A histidine stands on a helix of the target, an acylphosphatase from Gammaproteobacteria, right beside the open edge of a β-sheet. The binder is a 91-residue miniprotein built against that edge. All structures and effects described here come from a computer model and have not been verified by experiment.

Target: MDEKLNSSNKPIIVRRFIVSGKVQGVFFRTSTREQALSRNLSGYAKNLHSGQVEVLAQGDPELIEELFQWLHLGPKLARVDSVIEVGAGCELELEGFKIF

Starting binder: DEEDEELAEEISRKFRELFEKYGLEPEEIRFNFGDGKVTLFRFKSGKGGFSVYFRFRPKDSREERRKIIEKTLETLEKALEEYEEEEEEEQ

Backbone model:
Amino acid sequence: MDEKLNSSNKPIIVRRFIVSGKVQGVFFRTSTREQALSRNLSGYAKNLHSGQVEVLAQGDPELIEELFQWLHLGPKLARVDSVIEVGAGCELELEGFKIF
Amino acid sequence: DEEDEELAEEISRKFRELFEKYGLEPEEIRFNFGDGKVTLFRFKSGKGGFSVYFRFRPKDSREERRKIIEKTLETLEKALEEYEEEEEEEQ
């Protein structure tokens, strides 16, 4: 059936997350970059003035899902309280995974 | 447990009210508090959607959970305001 073909043709997508908790000053962005690069994901992790971290990831949907699951845990020093996923659009032109 | 059910109802009400203010319809509302698992809300719009995921730890008090919910509501409301502003600029 036609609906079963979406998994055999895995397009590159973009997902964007806002991570809340004790997530700045605990190596969250650096650890997120390591997790993303190990999965060939591009994008960024950015500290927000609010104390949160914005994470945008581009790549294989299944690998973005793995990164997303990891974001709920974070590195050892972090305490993640919530993750909000927001619509990303088609704005990603990044090479590699950057930290801001 | 009855406290988990009361919390789930409170979360559902508050988040539904916020999303309805912005014209979003819930796509999925699911709770699992048995071992501190993530609670999922998913809402969609024409350009994508918003999903909210909580991490409640077994040792979090009711007050700590409420603070997490309130902070997350504030974060979501700010994201929704930015989403509306982007739509207005495209018009």

At the start, the binder's third strand pairs with the target's edge strand: binder G49, S51, Y53 and R55 form backbone hydrogen bonds with target G87, E85, V83 and D81, respectively. Binder Y53 also rests on the target's F68 and that histidine, H72. The binder's second helix covers target I84, and loop residues R57 and D60 reach target D81 and R79. Mutations are always in the binder, and each mutant is compared with the parent sequence, the best design so far.

Here F50K, Y53E, R55L and I68A are predicted to lower binding sharply. The model cannot place this mutant reliably. In the parent, F50 lies against target V86, Y53 against F68, H72 and V83, and I68 against D81. Replacing two aromatic rings with charges and trimming the isoleucine probably removes too much nonpolar cover.

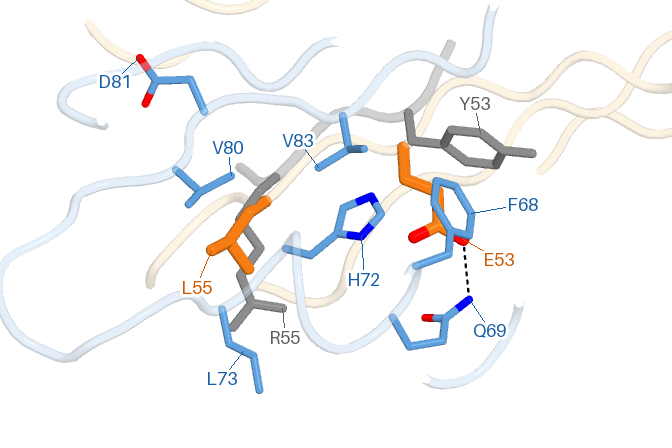
Y53E and R55L near target F68, H72, D81 and V83, with old side chains gray, new ones orange and target residues blue. In every panel, a dashed line is a polar contact in that particular model; some don't hold up in repeat predictions, and the text doesn't count them.

The F54Y, R55M, D60E and I68V substitutions greatly reduce predicted affinity, again leaving the binding mode uncertain. All four parent residues lie near target R79, D81 or S82. Removing a positive charge near D81 and lengthening the acid that pairs with R79 may upset this polar corner.

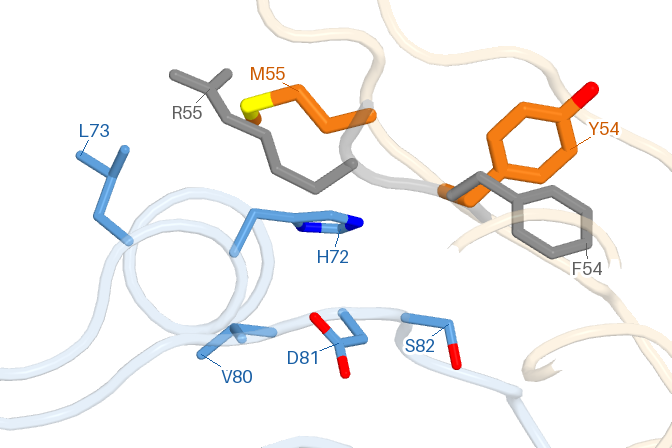
R55M and F54Y near target H72, D81 and S82.

S51K, I68R, T75F and L76I leave the modelled hold on the target much looser, with no dependable complex. The parent's T75 touches target I18 and I84 and hydrogen-bonds to Q52, while L76 also meets I84. Phenylalanine cannot make that hydrogen bond and may crowd the helix off the sheet.

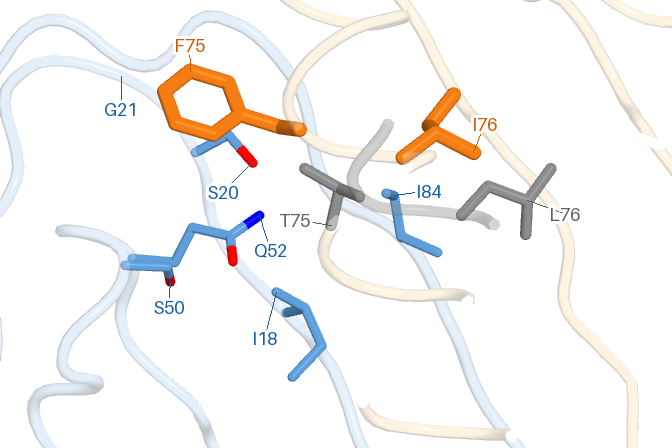
T75F and L76I near target I18, Q52 and I84.

With V38I and T75D, this binder is expected to grip the target worse. Its position is again unresolved. V38 touches target H72 in the parent, and isoleucine is a modest change there. Aspartate at 75 is the likelier culprit, since it would put a charge beside target I18 and I84.

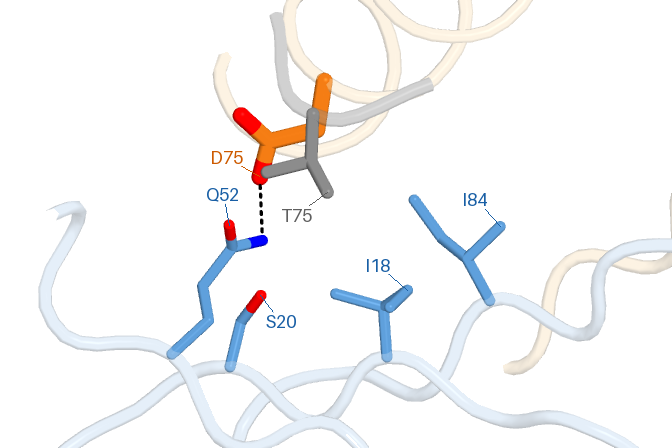
T75D near target I18, Q52 and I84.

In our computational screen, G48L, F54I, T72V and E89A are predicted to strengthen binding. V72 gives up the threonine's hydrogen bond to target S82 but stays against I84, a neighbor that should suit a nonpolar side chain. L48 newly brushes target V86 and A88, I54 remains marginal, and A89 is away from the interface. All four are carried into the new parent sequence.

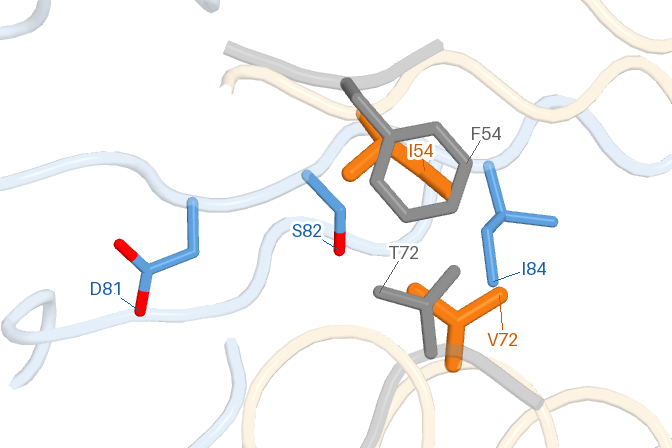
T72V and F54I near target D81, S82 and I84.

Here Y53W and A79I raise predicted binding substantially. W53 keeps the tyrosine's contacts with target F68 and H72 and its backbone pairing with V83. Binder I79 reaches target V86, where alanine made no lasting contact. Either the broader ring or this added hydrophobic contact could account for the gain, and both mutations are kept.

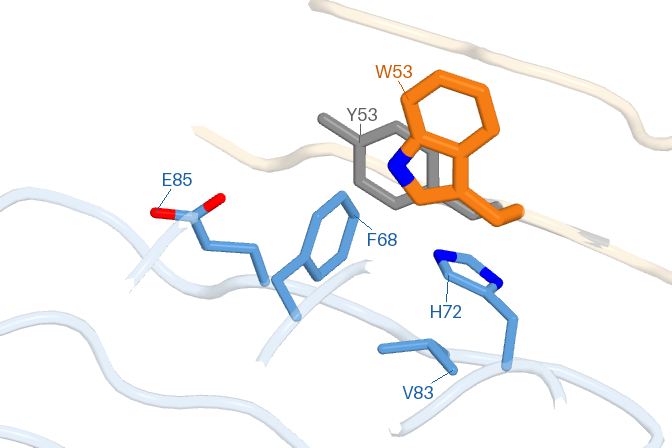
Y53W near target F68, H72, V83 and E85.

The S51R, V52L, R55K and K71Y substitutions strongly reduce modelled affinity. R51 gains a salt bridge to target E85 but also approaches the positive R15. L52 still meets target I84, K55 still pairs with D81, and Y71 adds contact with S20, while binder T75 loses I18. Charge repulsion or a displaced helix may outweigh the additions. The parent sequence stays.

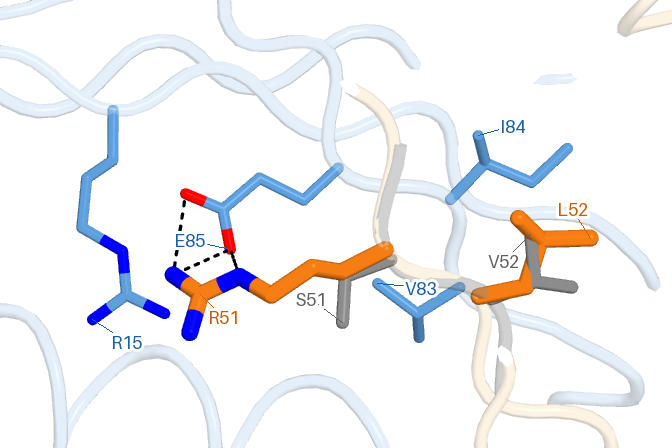
S51R and V52L near target R15, I84 and E85.

W53F and K71T leave the predicted hold looser than the parent's. F53 still sits on target F68 and H72 and adds packing against V83. T71 loses the lysine's hydrogen bond to the backbone of target S50 and only grazes S20 and Q52. The smaller ring, the lost bond or both could be responsible.

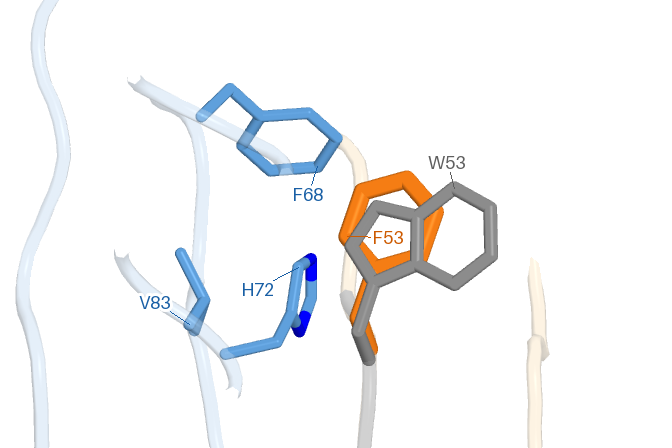
W53F near target F68, H72 and V83.

With L48I, F50Y, S51G and R57K, the modelled binder grips the target far worse. K57 keeps the hydrogen bond to target V80's backbone but loses the arginine's salt bridge to D81 and its packing against R79. Positive charge alone may not replace the flat, branched guanidinium group. The other three positions change their contacts little, although glycine could destabilize the pairing strand.

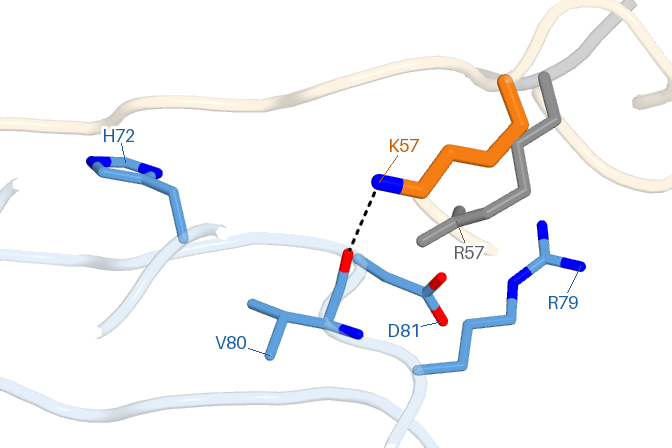
R57K near target R79, V80 and D81.

In our screen, E27I, G49E, F50V and K71T are predicted to strengthen binding. The contacts do not explain this: E49 keeps the backbone bond to target G87, V50 loses V86, T71 loses its bond to S50, and I27 is off the interface. Binder T75 also releases I18. Removing a strand glycine and adding β-branched residues may steady the binder's sheet. All four enter the parent sequence, so K71T is tolerable in this setting.

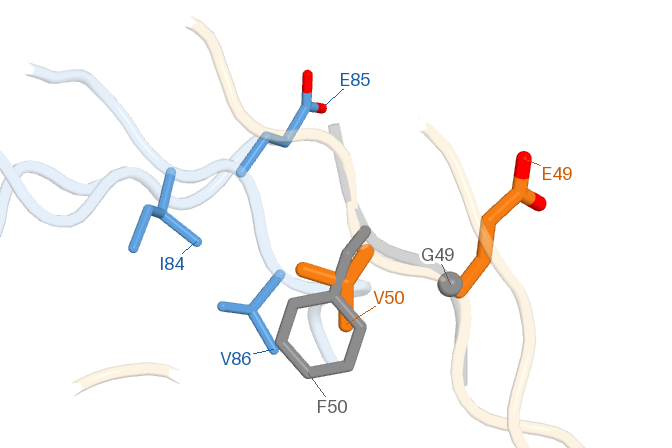
G49E and F50V near target I84, E85 and V86.

Here S51Q, R55M, R57E and T71I lower computed binding steeply. M55 gains packing against target H72, V80, D81 and S82, while Q51 and I71 change little. E57 forms a salt bridge to target R79, as does binder D60, but the arginine's links to V80 and D81 disappear. An acid so near D81 may cost more than the new contacts return.

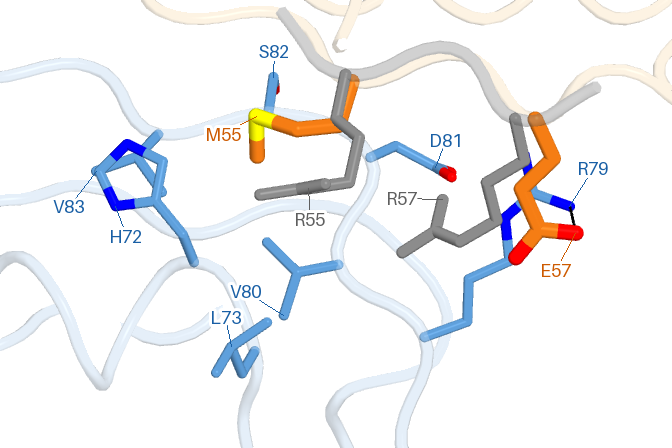
R55M and R57E near target H72, R79, V80 and D81.

The G36D and K37L substitutions enhance predicted affinity. Neither position holds a steady contact with the target before or after, and binder W53 even loses a contact with target E85. The benefit may be indirect, through the loop and the start of the binder's second strand. This mutant becomes the parent sequence.

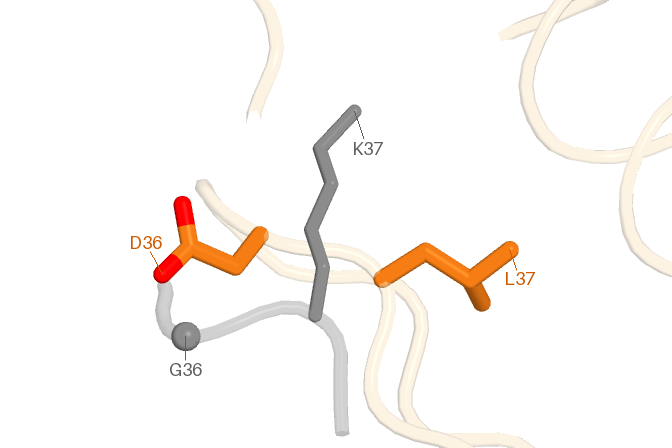
G36D and K37L, with the old binder laid onto the new pose and no target residue close enough to draw.

K14L, K47T, W53M and D60Y leave the expected hold far looser. M53 retains target H72 but loses F68, and Y60 exchanges the salt bridge to target R79 for hydrogen bonds to R79 and D81. Positions 14 and 47 stay clear of the target, and binder T75 regains I18. Losing the ring and the charge pair plausibly explains the drop.

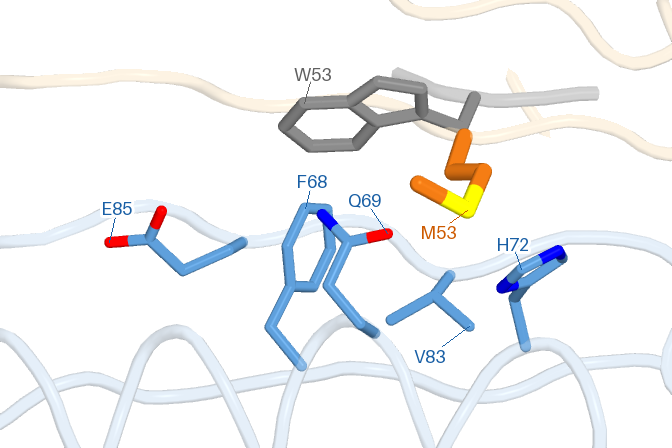
W53M near target F68, H72 and V83.

With V38E and K47T, the binder is predicted to grip about the same. Neither position touches the target steadily in this parent or in the mutant. Elsewhere, binder R55 gains hydrogen bonds to the backbone of target H72 and V80 while W53 slips off F68, changes that may cancel. Neither mutation is kept.

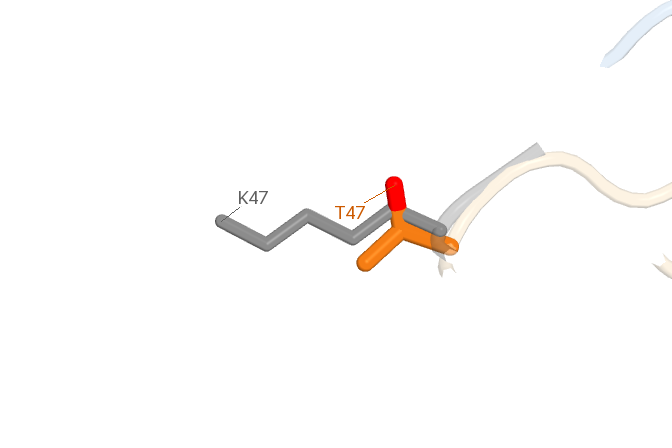
K47T, with no target residue close enough to draw.

In our screen, W53Y and E74K are predicted to leave binding essentially unchanged. Y53 makes the same contacts as tryptophan with target F68, H72 and V83, and position 74 makes none. Tyrosine therefore seems sufficient, which hints that A79I supplied much of the earlier gain alongside Y53W. The parent retains W53.

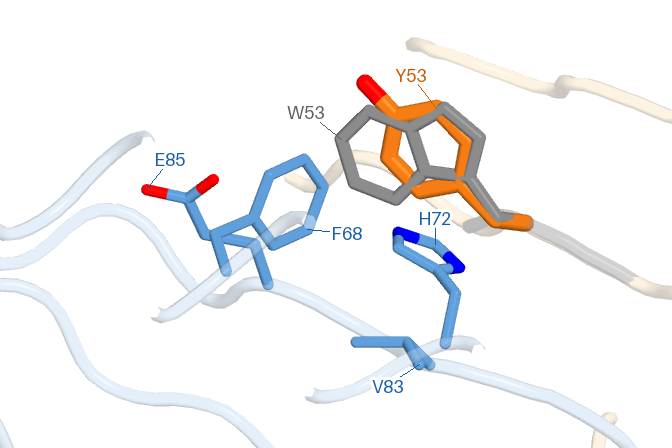
W53Y near target F68, H72 and V83.

Here S12E and E90A keep modelled binding steady. They lie in the binder's first and second helices, away from the target both before and after, so a neutral result is unsurprising. The parent sequence is unchanged.

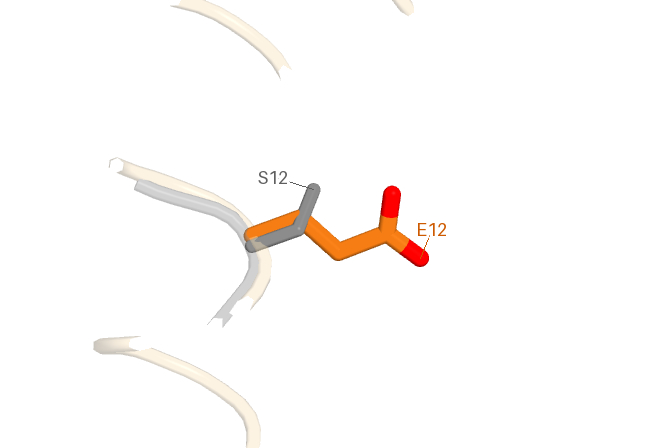
S12E, with no target residue close enough to draw.

The V52I, R57G, V72I and I79F substitutions markedly reduce computed affinity. I52 stays on target I84, I72 settles more firmly on S82 and I84, and F79 adds I18 to its contact with V86. G57, however, loses every link to target R79, V80 and D81. Extra hydrophobic contact apparently cannot compensate, although the larger side chains may also be crowded.

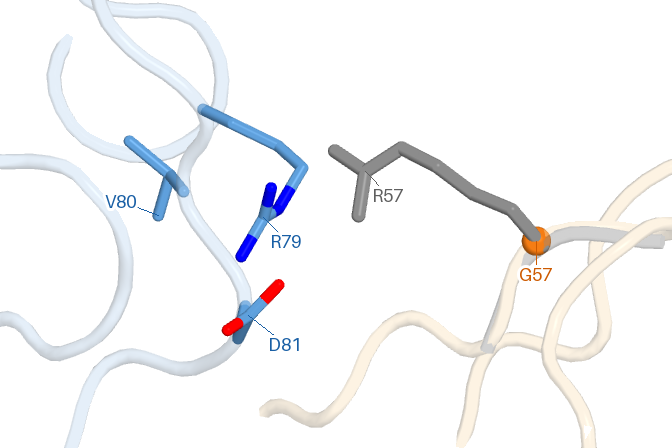
R57G near target R79, V80 and D81.

E49K, R55M, R57A and I79M leave the predicted hold much looser. K49 and M55 preserve their backbone pairing, M79 spreads over target I18, I84, E85 and V86, and binder L48, V50 and V72 gain packing. A57 no longer touches the target. Once more, loss of the arginine's polar network is a likely cause.

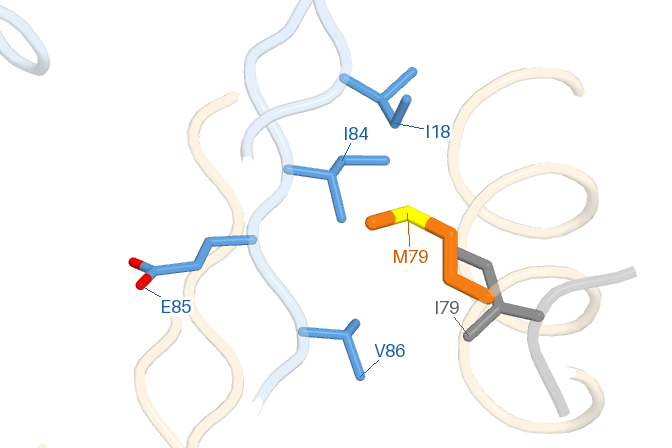
I79M near target I18, I84, E85 and V86.

The best design overall is the parent sequence established by G36D and K37L. It also carries E27I, G48L, G49E, F50V, Y53W, F54I, K71T, T72V, A79I and E89A. It is predicted to bind far better than the starting binder, and its interface is modelled with confidence.

Final binder: DEEDEELAEEISRKFRELFEKYGLEPIEIRFNFGDDLVTLFRFKSGKLEVSVWIRFRPKDSREERRKIIETVLETLEKILEEYEEEEEAEQ

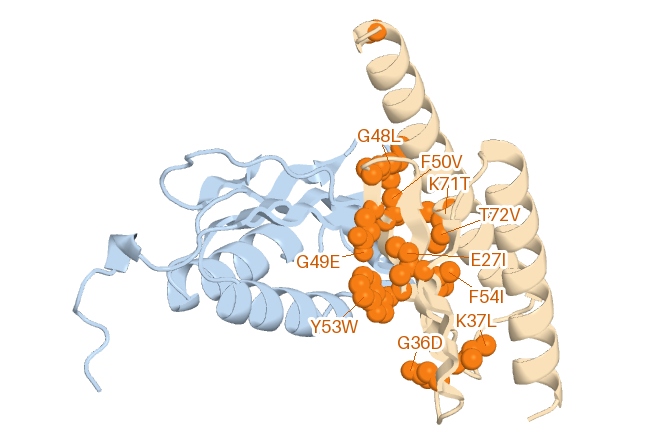
The final complex, with the target pale blue, the binder pale orange and side chains that differ from the start as orange spheres.

The predictions favor a binder that extends the target's sheet, with binder positions 49, 51, 53 and 55 pairing to the backbone of target G87, E85, V83 and D81. Position 53 does best with tryptophan or tyrosine over target F68 and H72. The target's I84, V86 and A88 favor aliphatic cover, supplied by binder V52, L76, I79 and L48. Binder T75 fits between these demands and a polar neighbor, touching target I84 while hydrogen-bonding to Q52.

At the polar end, the models favor binder R57 reaching target V80 and D81, D60 opposite target R79, and I68 against D81. Every mutant replacing S51, R55, R57, D60 or I68 is predicted to be far worse, though each carries other mutations, so no single residue is proven essential. The predictions argue against a nonaromatic residue at 53, a charged or bulky one at 75, a positive charge at 51 near target R15, and trading R57 for more hydrophobic contact elsewhere.